# Reading a nanobody's interface with Rpo11

The starting design was a 116-residue nanobody (VHH) modelled against a β-sheet and neighbouring loop of Rpo11, a DNA-directed RNA polymerase subunit from Methanosarcinales.

Target: MELNILSKTDKELEVEFKGETHTLLNMLRANLVADERVEIVYYDMKHVSISDPILFIKTDGTDPIQVLRDAASTLVSECEEFTEVFSKAVNA

Starting binder: QVQLVESGGGLVRTGGSLRLSCAASGSDFKYYVFKWYRQAPGLQREWIATIYLSGKAYYASSVEGRFTGSRENEETVYLYLNNLEPEDTAVYYCEVDEPKTGGSYWGQGTQVTVSS

This is the structural model for those sequences.
Amino acid sequence: MELNILSKTDKELEVEFKGETHTLLNMLRANLVADERVEIVYYDMKHVSISDPILFIKTDGTDPIQVLRDAASTLVSECEEFTEVFSKAVNA
Amino acid sequence: QVQLVESGGGLVRTGGSLRLSCAASGSDFKYYVFKWYRQAPGLQREWIATIYLSGKAYYASSVEGRFTGSRENEETVYLYLNNLEPEDTAVYYCEVDEPKTGGSYWGQGTQVTVSS
């Protein structure tokens, strides 16, 4: 996976995810939609055949790089929680 | 109320060129993504181009290399149709995706007819 920053301002970030990971972008988008600091999030879910999907974020003034980093960290935490819960379930 | 108006369609000979326009009104379109579709008689509507906020554009394989989309400003996009063939005859539609919801708004379409 390779990231290409198409544009960035104090509040806005547009990133191309080269080599695709539509699954990853769907999960990031879900966390970003729930984030109160995010005013706009866009990712085109209708045309998944586009090989280099683009994610766009506009924030309330919070650094959009930090907002995206936080969304990725939340996703990591969700995966770690699943691993713990699943391990307990198979060992019960 | 979001409204889209396409224009620039017409009759053109094989090998000819046209420029289609889509003008949006009724909202702040700074963050809207614009798309072009077409529908030939008796066929399903076909996605042909997406134009992102930065002006980066993606195309269906059927038109790549012949069609070019561009974003003039927040409210206006163009589609340059080059090397037209009779198979390009269709009603061409502009569509926008609402930034947060992904909801769609459509224009009424503009007819492109390519004669042999």
């Amino acid at each position: 996976m390779e990231l290409n920053i198409l544009s960035k301002t104090d509040k806005e970030l547009e990133v191309e995810f080269k080599g695709e990971t539509h699954t990853l972008l769907n999960m990031l988008r879900a966390n970003l939609v729930a984030d109160e600091r995010v005013e706009i999030v866009y990712y085109d879910m209708k045309h998944v055949s586009i090989s280099d999907p683009i994610l766009f974020i506009k924030t309330d003034g919070t650094d959009p790089i930090q907002v995206l980093r936080d969304a990725a960290s939340t996703l990591v935490s969700e995966c770690e929680e699943f691993t713990e819960v699943f391990s307990k379930a198979v060992n019960a | 109320q979001v409204q889209l108006v396409e224009s620039g369609g017409g009759l053109v000979r094989t090998g000819g060129s046209l420029r289609l326009s889509c003008a949006a009104s009724g909202s702040d379109f700074k963050y809207y993504v614009f798309k072009w579709y077409r529908q030939a008689p008796g066929l399903q509507r076909e996605w042909i181009a997406t134009i992102y906020l930065s002006g980066k554009a993606y195309y269906a394989s059927s038109v790549e290399g012949r069609f070019t989309g561009s974003r003039e400003n927040e409210e206006t996009v163009y589609l340059y149709l080059n090397n037209l063939e009779p198979e390009d005859t269709a009603v061409y539609y502009c569509e926008v995706d609402e930034p947060k919801t992904g909801g769609s708004y459509w224009g009424q379409g503009t007819q492109v007819t390519v004669s042999s």

Numbering runs sequentially along each chain, without an antibody scheme. All structures and outcomes here were computed, with the predicted interfaces evaluated and nothing measured.

The binder's CDR1 placed Tyr31 against the target's Glu12, Ile40, Phe56 and Lys58, and Val33 against its Tyr42. CDR2 hydrogen-bonded to the target's Glu14 and Glu16, while CDR3 reached its Ile40, Tyr42 and Lys46. Two framework aromatics rested on the target's His47. Each mutant was built from, and compared with, the current lead, initially this design.

## 1. Mutant Y31V, L53Y

Y31V with L53Y was predicted to be unfavorable for binding. The binder's Tyr31 had hydrogen-bonded to the target's Glu12, and Leu53 had rested on its Phe56. The mutant had no reliable pose, perhaps because valine could not replace the ring and hydroxyl, or because Tyr53 was too bulky.

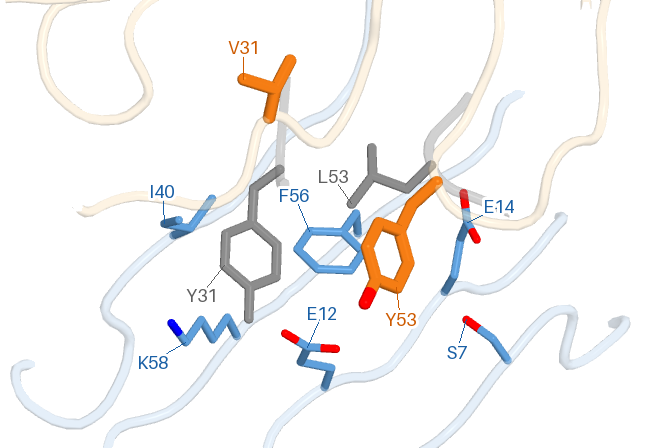
Y31V and L53Y near the target's Glu12, Glu14 and Phe56, with old side chains gray, new ones orange and target residues blue. Throughout, dashed lines are the polar contacts of just the one model drawn; only those that persist from model to model count as bonds in the text.

## 2. Mutant F29S, L53I

With F29S and L53I, the complex was predicted to form far more readily, making this the current lead. Neither residue at CDR1 position 29 steadily touched the target, and Ile53 kept leucine's backbone hydrogen bond to the target's Glu14 and contact with its Phe56. Nearby, the binder's Ser54 gained the target's Leu6, while its Tyr58 lost some contacts. These shifts did not readily explain so large a gain.

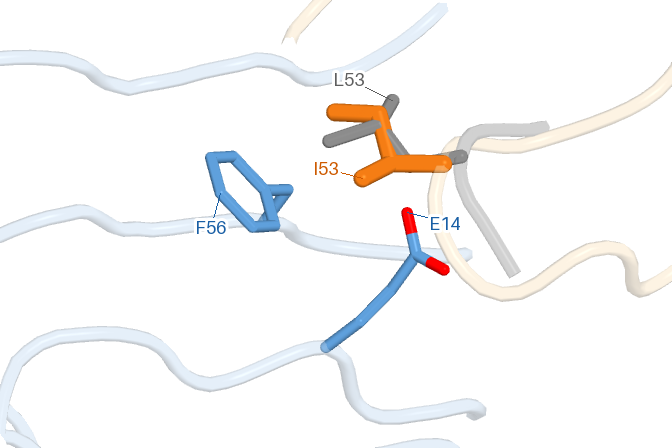
L53I beside the target's Glu14 and Phe56.

## 3. Mutant Y31W, D97W

Swapping in Y31W and D97W gave a much weaker predicted binder. Tyr31 had fitted among four target side chains, and Asp97 in CDR3 had hydrogen-bonded to the target's Tyr42. No dependable placement emerged, suggesting that at least one tryptophan was too large.

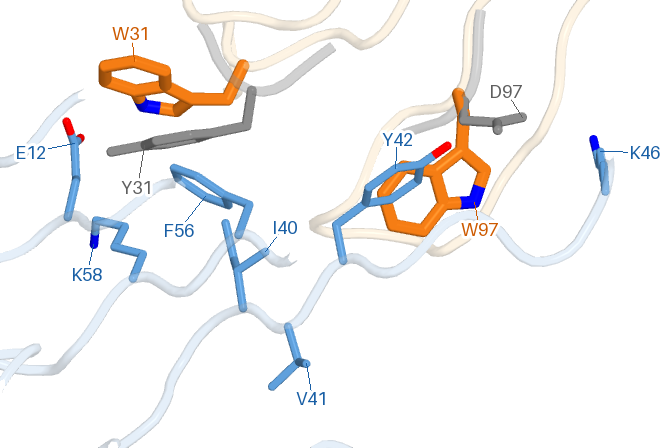
Y31W and D97W laid onto the earlier pose, near the target's Glu12, Tyr42 and Phe56.

## 4. Mutant S54Q, Y58N

S54Q with Y58N was strongly unfavorable for predicted binding. In CDR2, Ser54 had hydrogen-bonded to the target's Glu14 through both backbone and side chain, and Tyr58 to its Glu16. The mutant's position was uncertain. Both replacements were polar, but their different reach may have spoiled the geometry.

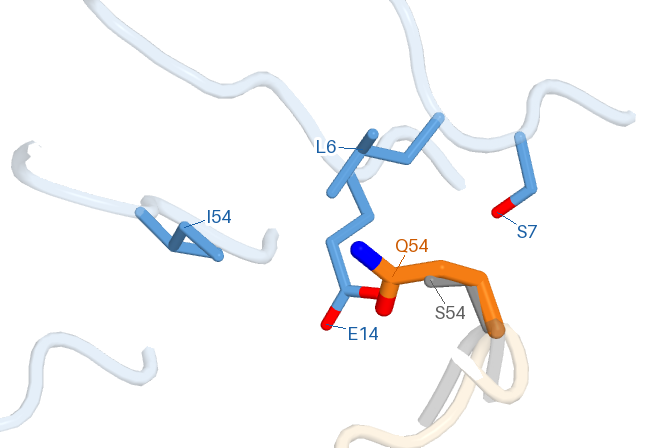
S54Q laid onto the earlier pose, near the target's Leu6 and Glu14.

## 5. Mutant Y58A, P99V

After Y58A and P99V, the complex was expected to form about as readily, and the lead stayed. Ala58 gave up tyrosine's contacts with the target's Glu16 and Ile54, only grazing its Ser51. Val99 kept proline's contact with the target's Tyr42 and added Ile40. Either Tyr58 contributed little, or valine offset its loss.

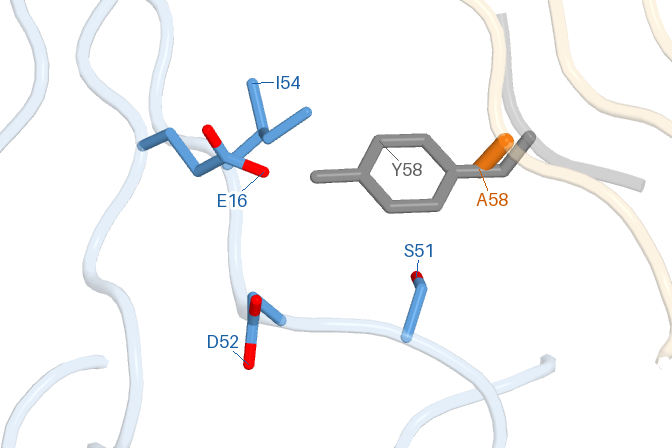
Y58A near the target's Glu16, Ser51 and Ile54.

## 6. Mutant Y52F, I53A

Introducing Y52F and I53A left a far weaker binder in the model. Tyr52 had lain against the target's Tyr42 and Ile54, and Ile53 against its Phe56. With a hydroxyl gone and a hydrophobic side chain trimmed, no convincing pose remained, though either loss could have been responsible.

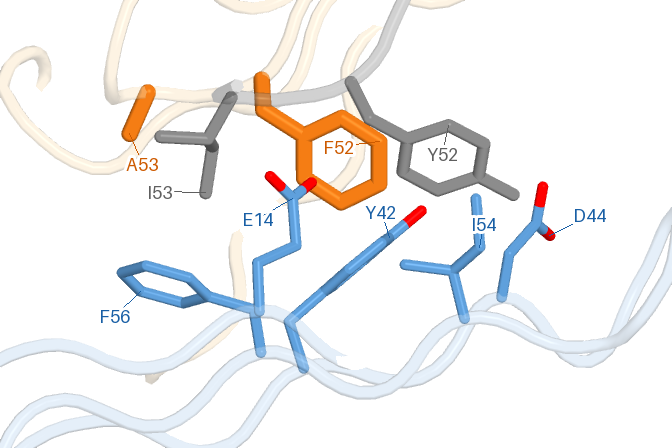
Y52F and I53A near the target's Tyr42, Ile54 and Phe56.

## 7. Mutant Y31W, V33I

Y31W with V33I was computed to be highly unfavorable for binding. Both enlarged CDR1 residues that already met the target, at its Glu12 and Tyr42 respectively, and the binder could not be placed reliably. Trp31 had now appeared in two such mutants, making it the likelier cause.

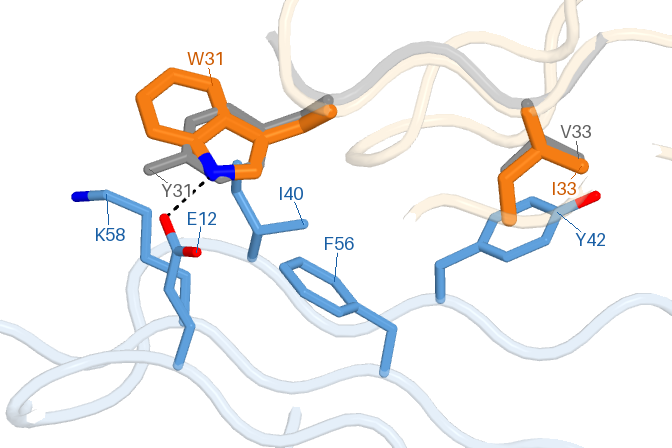
Y31W and V33I near the target's Glu12, Tyr42 and Phe56.

## 8. Mutant Y59V, P99A

With Y59V and P99A, the complex was predicted to form more readily, and this became the current lead. CDR2 position 59 had no consistent target contact before or after, and Ala99 touched the target's Tyr42 as proline had. The contacts left the gain unexplained; altered loop flexibility was one possibility.

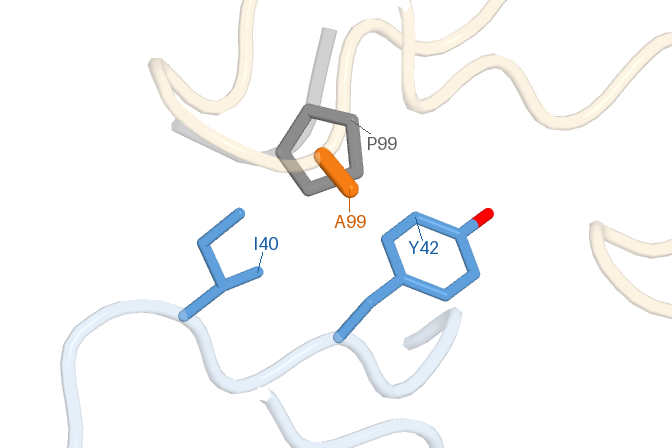
P99A beside the target's Ile40 and Tyr42.

## 9. Mutant V33L, A57P

Swapping in V33L and A57P produced a weaker predicted binder, despite a salt bridge gained between the binder's Lys56 and the target's Glu16. Leu33 met the target's Tyr42 as valine had, and position 57 still made no stable contact. Proline may have strained CDR2, but the contacts offered no explanation.

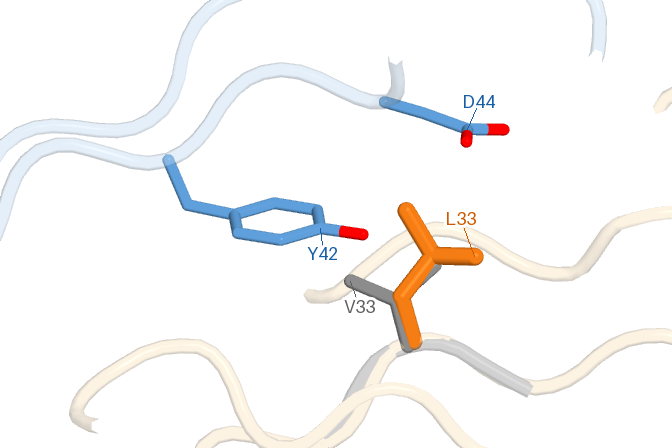
V33L beside the target's Tyr42 and Asp44.

## 10. Mutant V33Y, I53F

V33Y with I53F was very unfavorable for modelled binding. Tyr33 kept valine's contact with the target's Tyr42, reached its Phe56 and hydrogen-bonded to its Glu14, while Phe53 retained isoleucine's contacts. More contacts did not mean a better fit, possibly because two new rings crowded one patch.

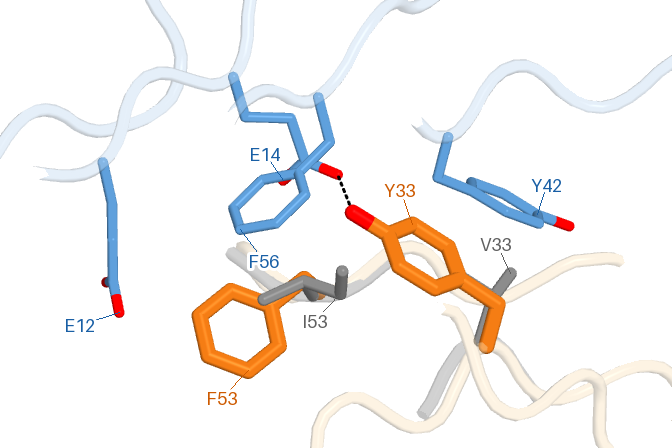
V33Y and I53F near the target's Glu14, Tyr42 and Phe56.

## 11. Mutant V33L, D97I

Given V33L and D97I, the complex was expected to form more readily, and both were carried forward in the current lead. Leu33 now touched the target's Asp44 as well as Tyr42. Ile97 gave up aspartate's hydrogen bond to that tyrosine but still lay against it, and removed a negative charge from beside Asp44.

The pose shifted, with the binder's Lys35 and Trp47 gaining hydrogen bonds to the backbone of the target's Met45 and Lys46, respectively. Relieved repulsion plausibly allowed this, although neither mutation was tested alone.

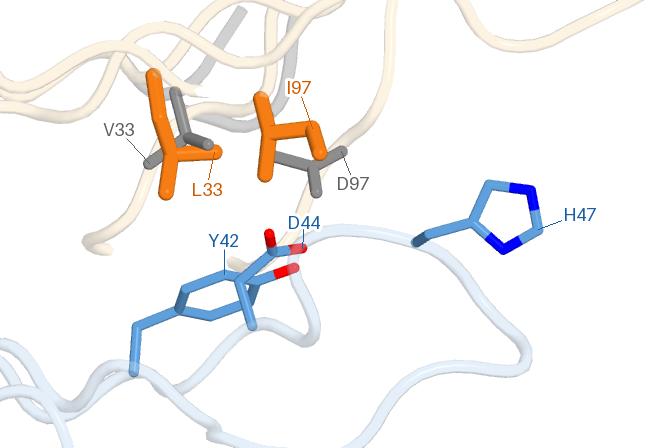
V33L and D97I near the target's Tyr42, Asp44 and His47.

## 12. Mutant L33N, I53L

Introducing L33N and I53L made for a much weaker predicted binder, with no trustworthy pose. Leu33 and Ile53 had covered the target's Tyr42 and Phe56. Leucine at 53 had been compatible with the starting pose, so polar asparagine may have been the greater disruption.

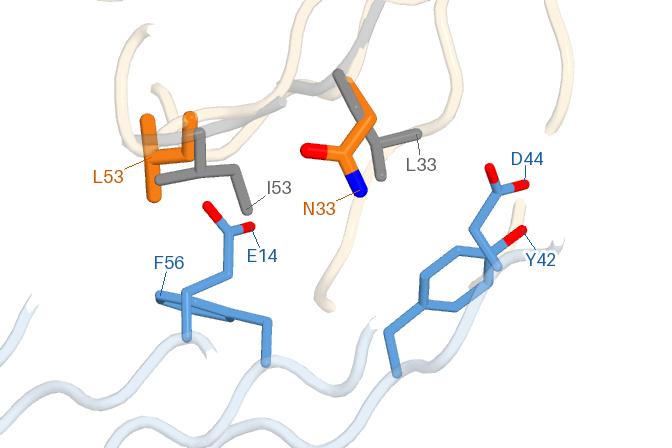
L33N and I53L laid onto the earlier pose, near the target's Tyr42 and Phe56.

## 13. Mutant Y31T, Y58F

Y31T with Y58F was predicted to be strongly unfavorable for binding. It removed the tyrosine hydroxyls that had bonded to the target's Glu12 and Glu16, and the model found no settled arrangement. Since mutant 5 had tolerated losing Tyr58, albeit before the pose shifted, suspicion fell mainly on position 31.

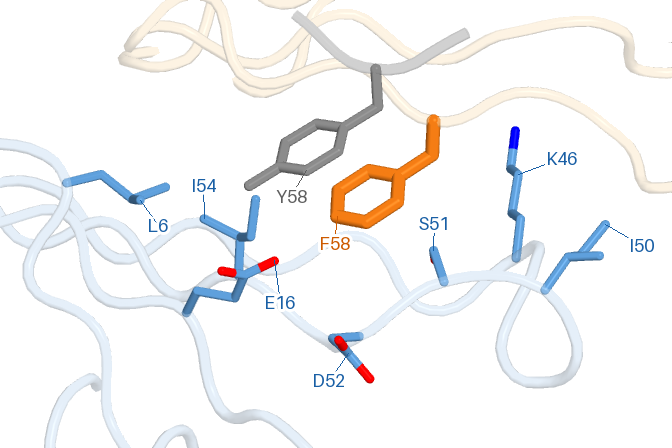
Y58F near the target's Glu16, Lys46 and Ile54.

## 14. Mutant I97D, K100M

With I97D and K100M, the modelled complex formed far less readily. Met100 touched the target's Ile40 as lysine had. Asp97 made a hydrogen bond to the target's Tyr42 and a salt bridge to its Lys46, but again sat near its Asp44. The backbone bonds gained in mutant 11 vanished, consistent with repulsion undoing that fit.

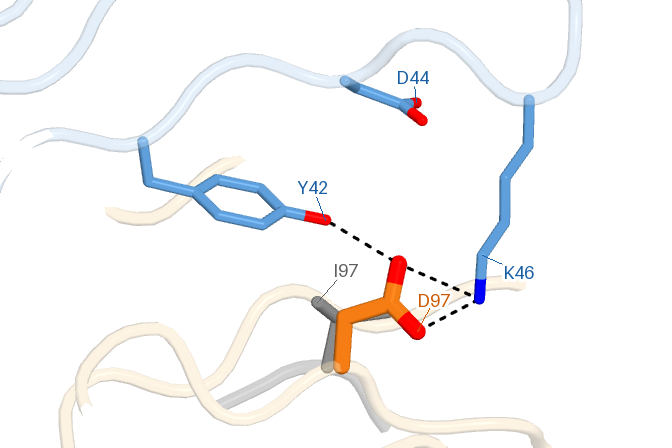
I97D among the target's Tyr42, Asp44 and Lys46.

## 15. Mutant S54D, K100R

Swapping in S54D and K100R gave a far weaker predicted binder that lacked a reliable pose. Ser54 had bonded to the target's Glu14, which would probably repel an aspartate. Arginine preserved the charge of Lys100, previously against the target's Ile40, but its effect could not be separated.

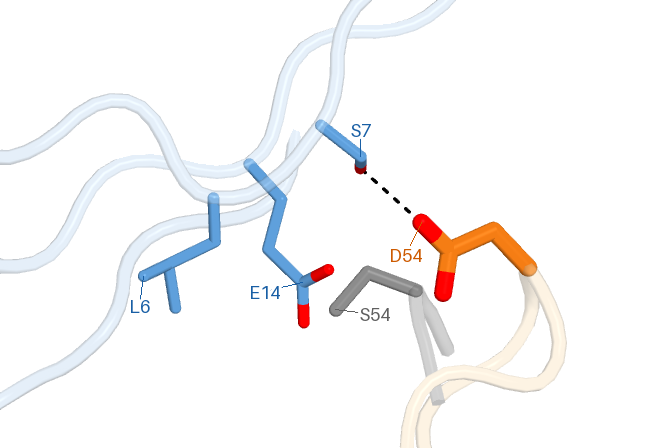
S54D near the target's Leu6, Ser7 and Glu14.

## 16. Mutant S29L, I53H

S29L with I53H was highly unfavorable for computed binding, leaving the placement unresolved. Ser29 had only brushed the target's Ile40, while Ile53 had rested on its Phe56. A polar ring may have suited that spot poorly, or a larger residue at 29 may have disturbed CDR1.

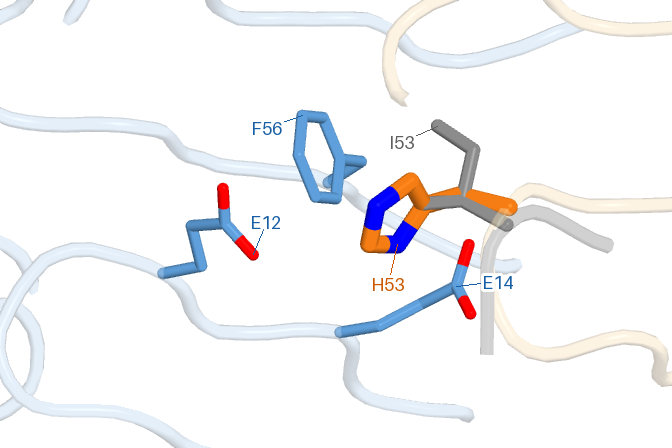
I53H near the target's Glu12, Glu14 and Phe56.

## 17. Mutant I53L, I97D

After I53L and I97D, the complex was predicted to form much less readily. Leu53 kept isoleucine's contacts, while Asp97 again bridged to the target's Lys46 and approached its Asp44. The same backbone bonds disappeared as in mutant 14, strengthening the case against aspartate here.

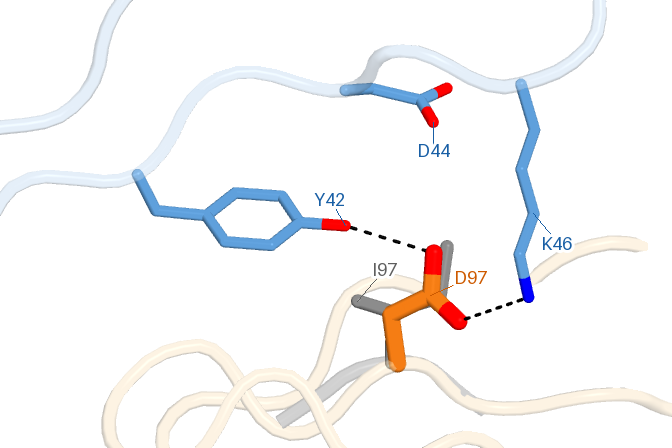
I97D beside the target's Tyr42, Asp44 and Lys46.

## 18. Mutant L33P, S54K

Introducing L33P and S54K yielded a much weaker binder in prediction, with no credible pose. Proline may have distorted the backbone where Leu33 had met the target's Tyr42. Lysine complemented the charge of the target's Glu14, but was perhaps too long to replace serine.

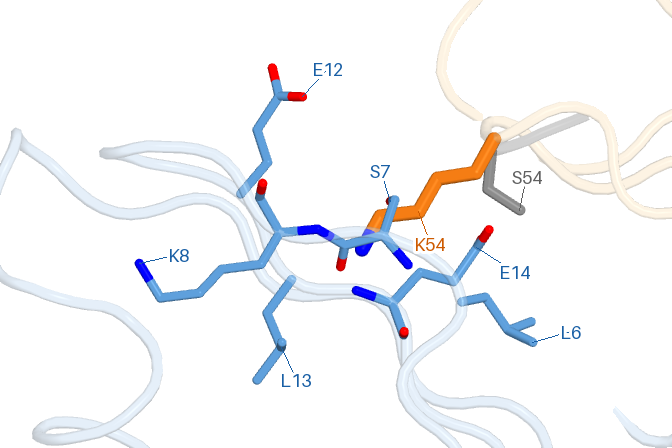
S54K laid onto the earlier pose, near the target's Leu6, Glu12 and Glu14.

## 19. Mutant Y52H, K100I

Y52H with K100I was predicted to be very unfavorable for binding. Tyr52 had hydrogen-bonded to the target's Asp44 and Lys46 backbone, whereas His52 touched only its Ile54. Ile100 kept lysine's contact with the target's Ile40. The binder's Lys35 and Trp47 also lost their backbone bonds, suggesting that tyrosine's reach helped secure the target's loop.

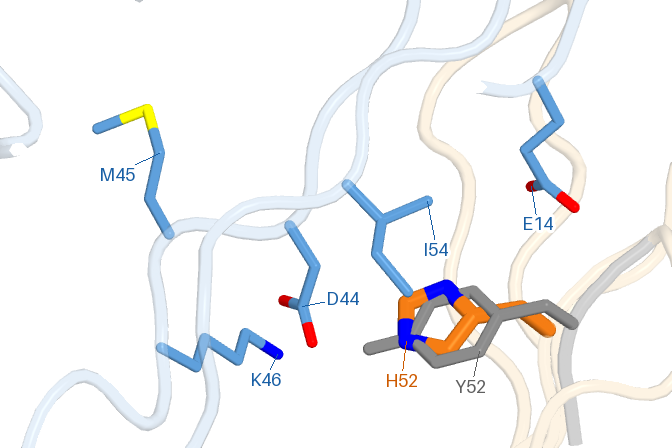
Y52H near the target's Asp44, Lys46 and Ile54.

## The final design and what Rpo11 wants

Mutant 11 was the best overall, combining F29S, V33L, L53I, Y59V, D97I and P99A. Its interface was confidently modelled, and its predicted binding was far better than the start's.

Final binder: QVQLVESGGGLVRTGGSLRLSCAASGSDSKYYLFKWYRQAPGLQREWIATIYISGKAYVASSVEGRFTGSRENEETVYLYLNNLEPEDTAVYYCEVIEAKTGGSYWGQGTQVTVSS

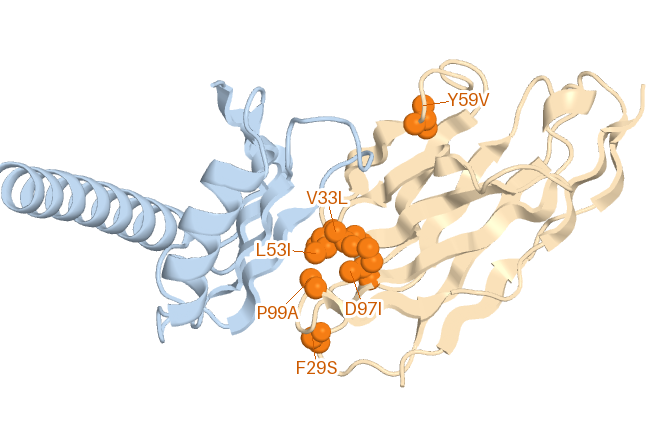
The final complex, with the target pale blue, the binder pale orange and side chains differing from the start as orange spheres.

Although mutations always came in pairs, the predictions favored aliphatic side chains over the target's exposed aromatics: the binder's Leu33, Ile97 and Ala99 on Tyr42, and its Ile53 on Phe56. They also favored keeping the binder's Tyr31 at the target's Glu12 and the small hydrogen-bonding Ser54 at its Glu14. Around the target's Asp44 and adjoining loop backbone, the preferred partners were the binder's positively charged Lys35 and hydrogen-bonding Trp47, Thr50 and Tyr52. Its Tyr58 appeared more negotiable.

The predictions argued against replacing the binder's Tyr31, Tyr52 or Ser54, putting rings or polar side chains at its positions 33 and 53, or pairing its Ile97-facing patch on the target, beside Asp44, with another negative charge, even when that offered a salt bridge.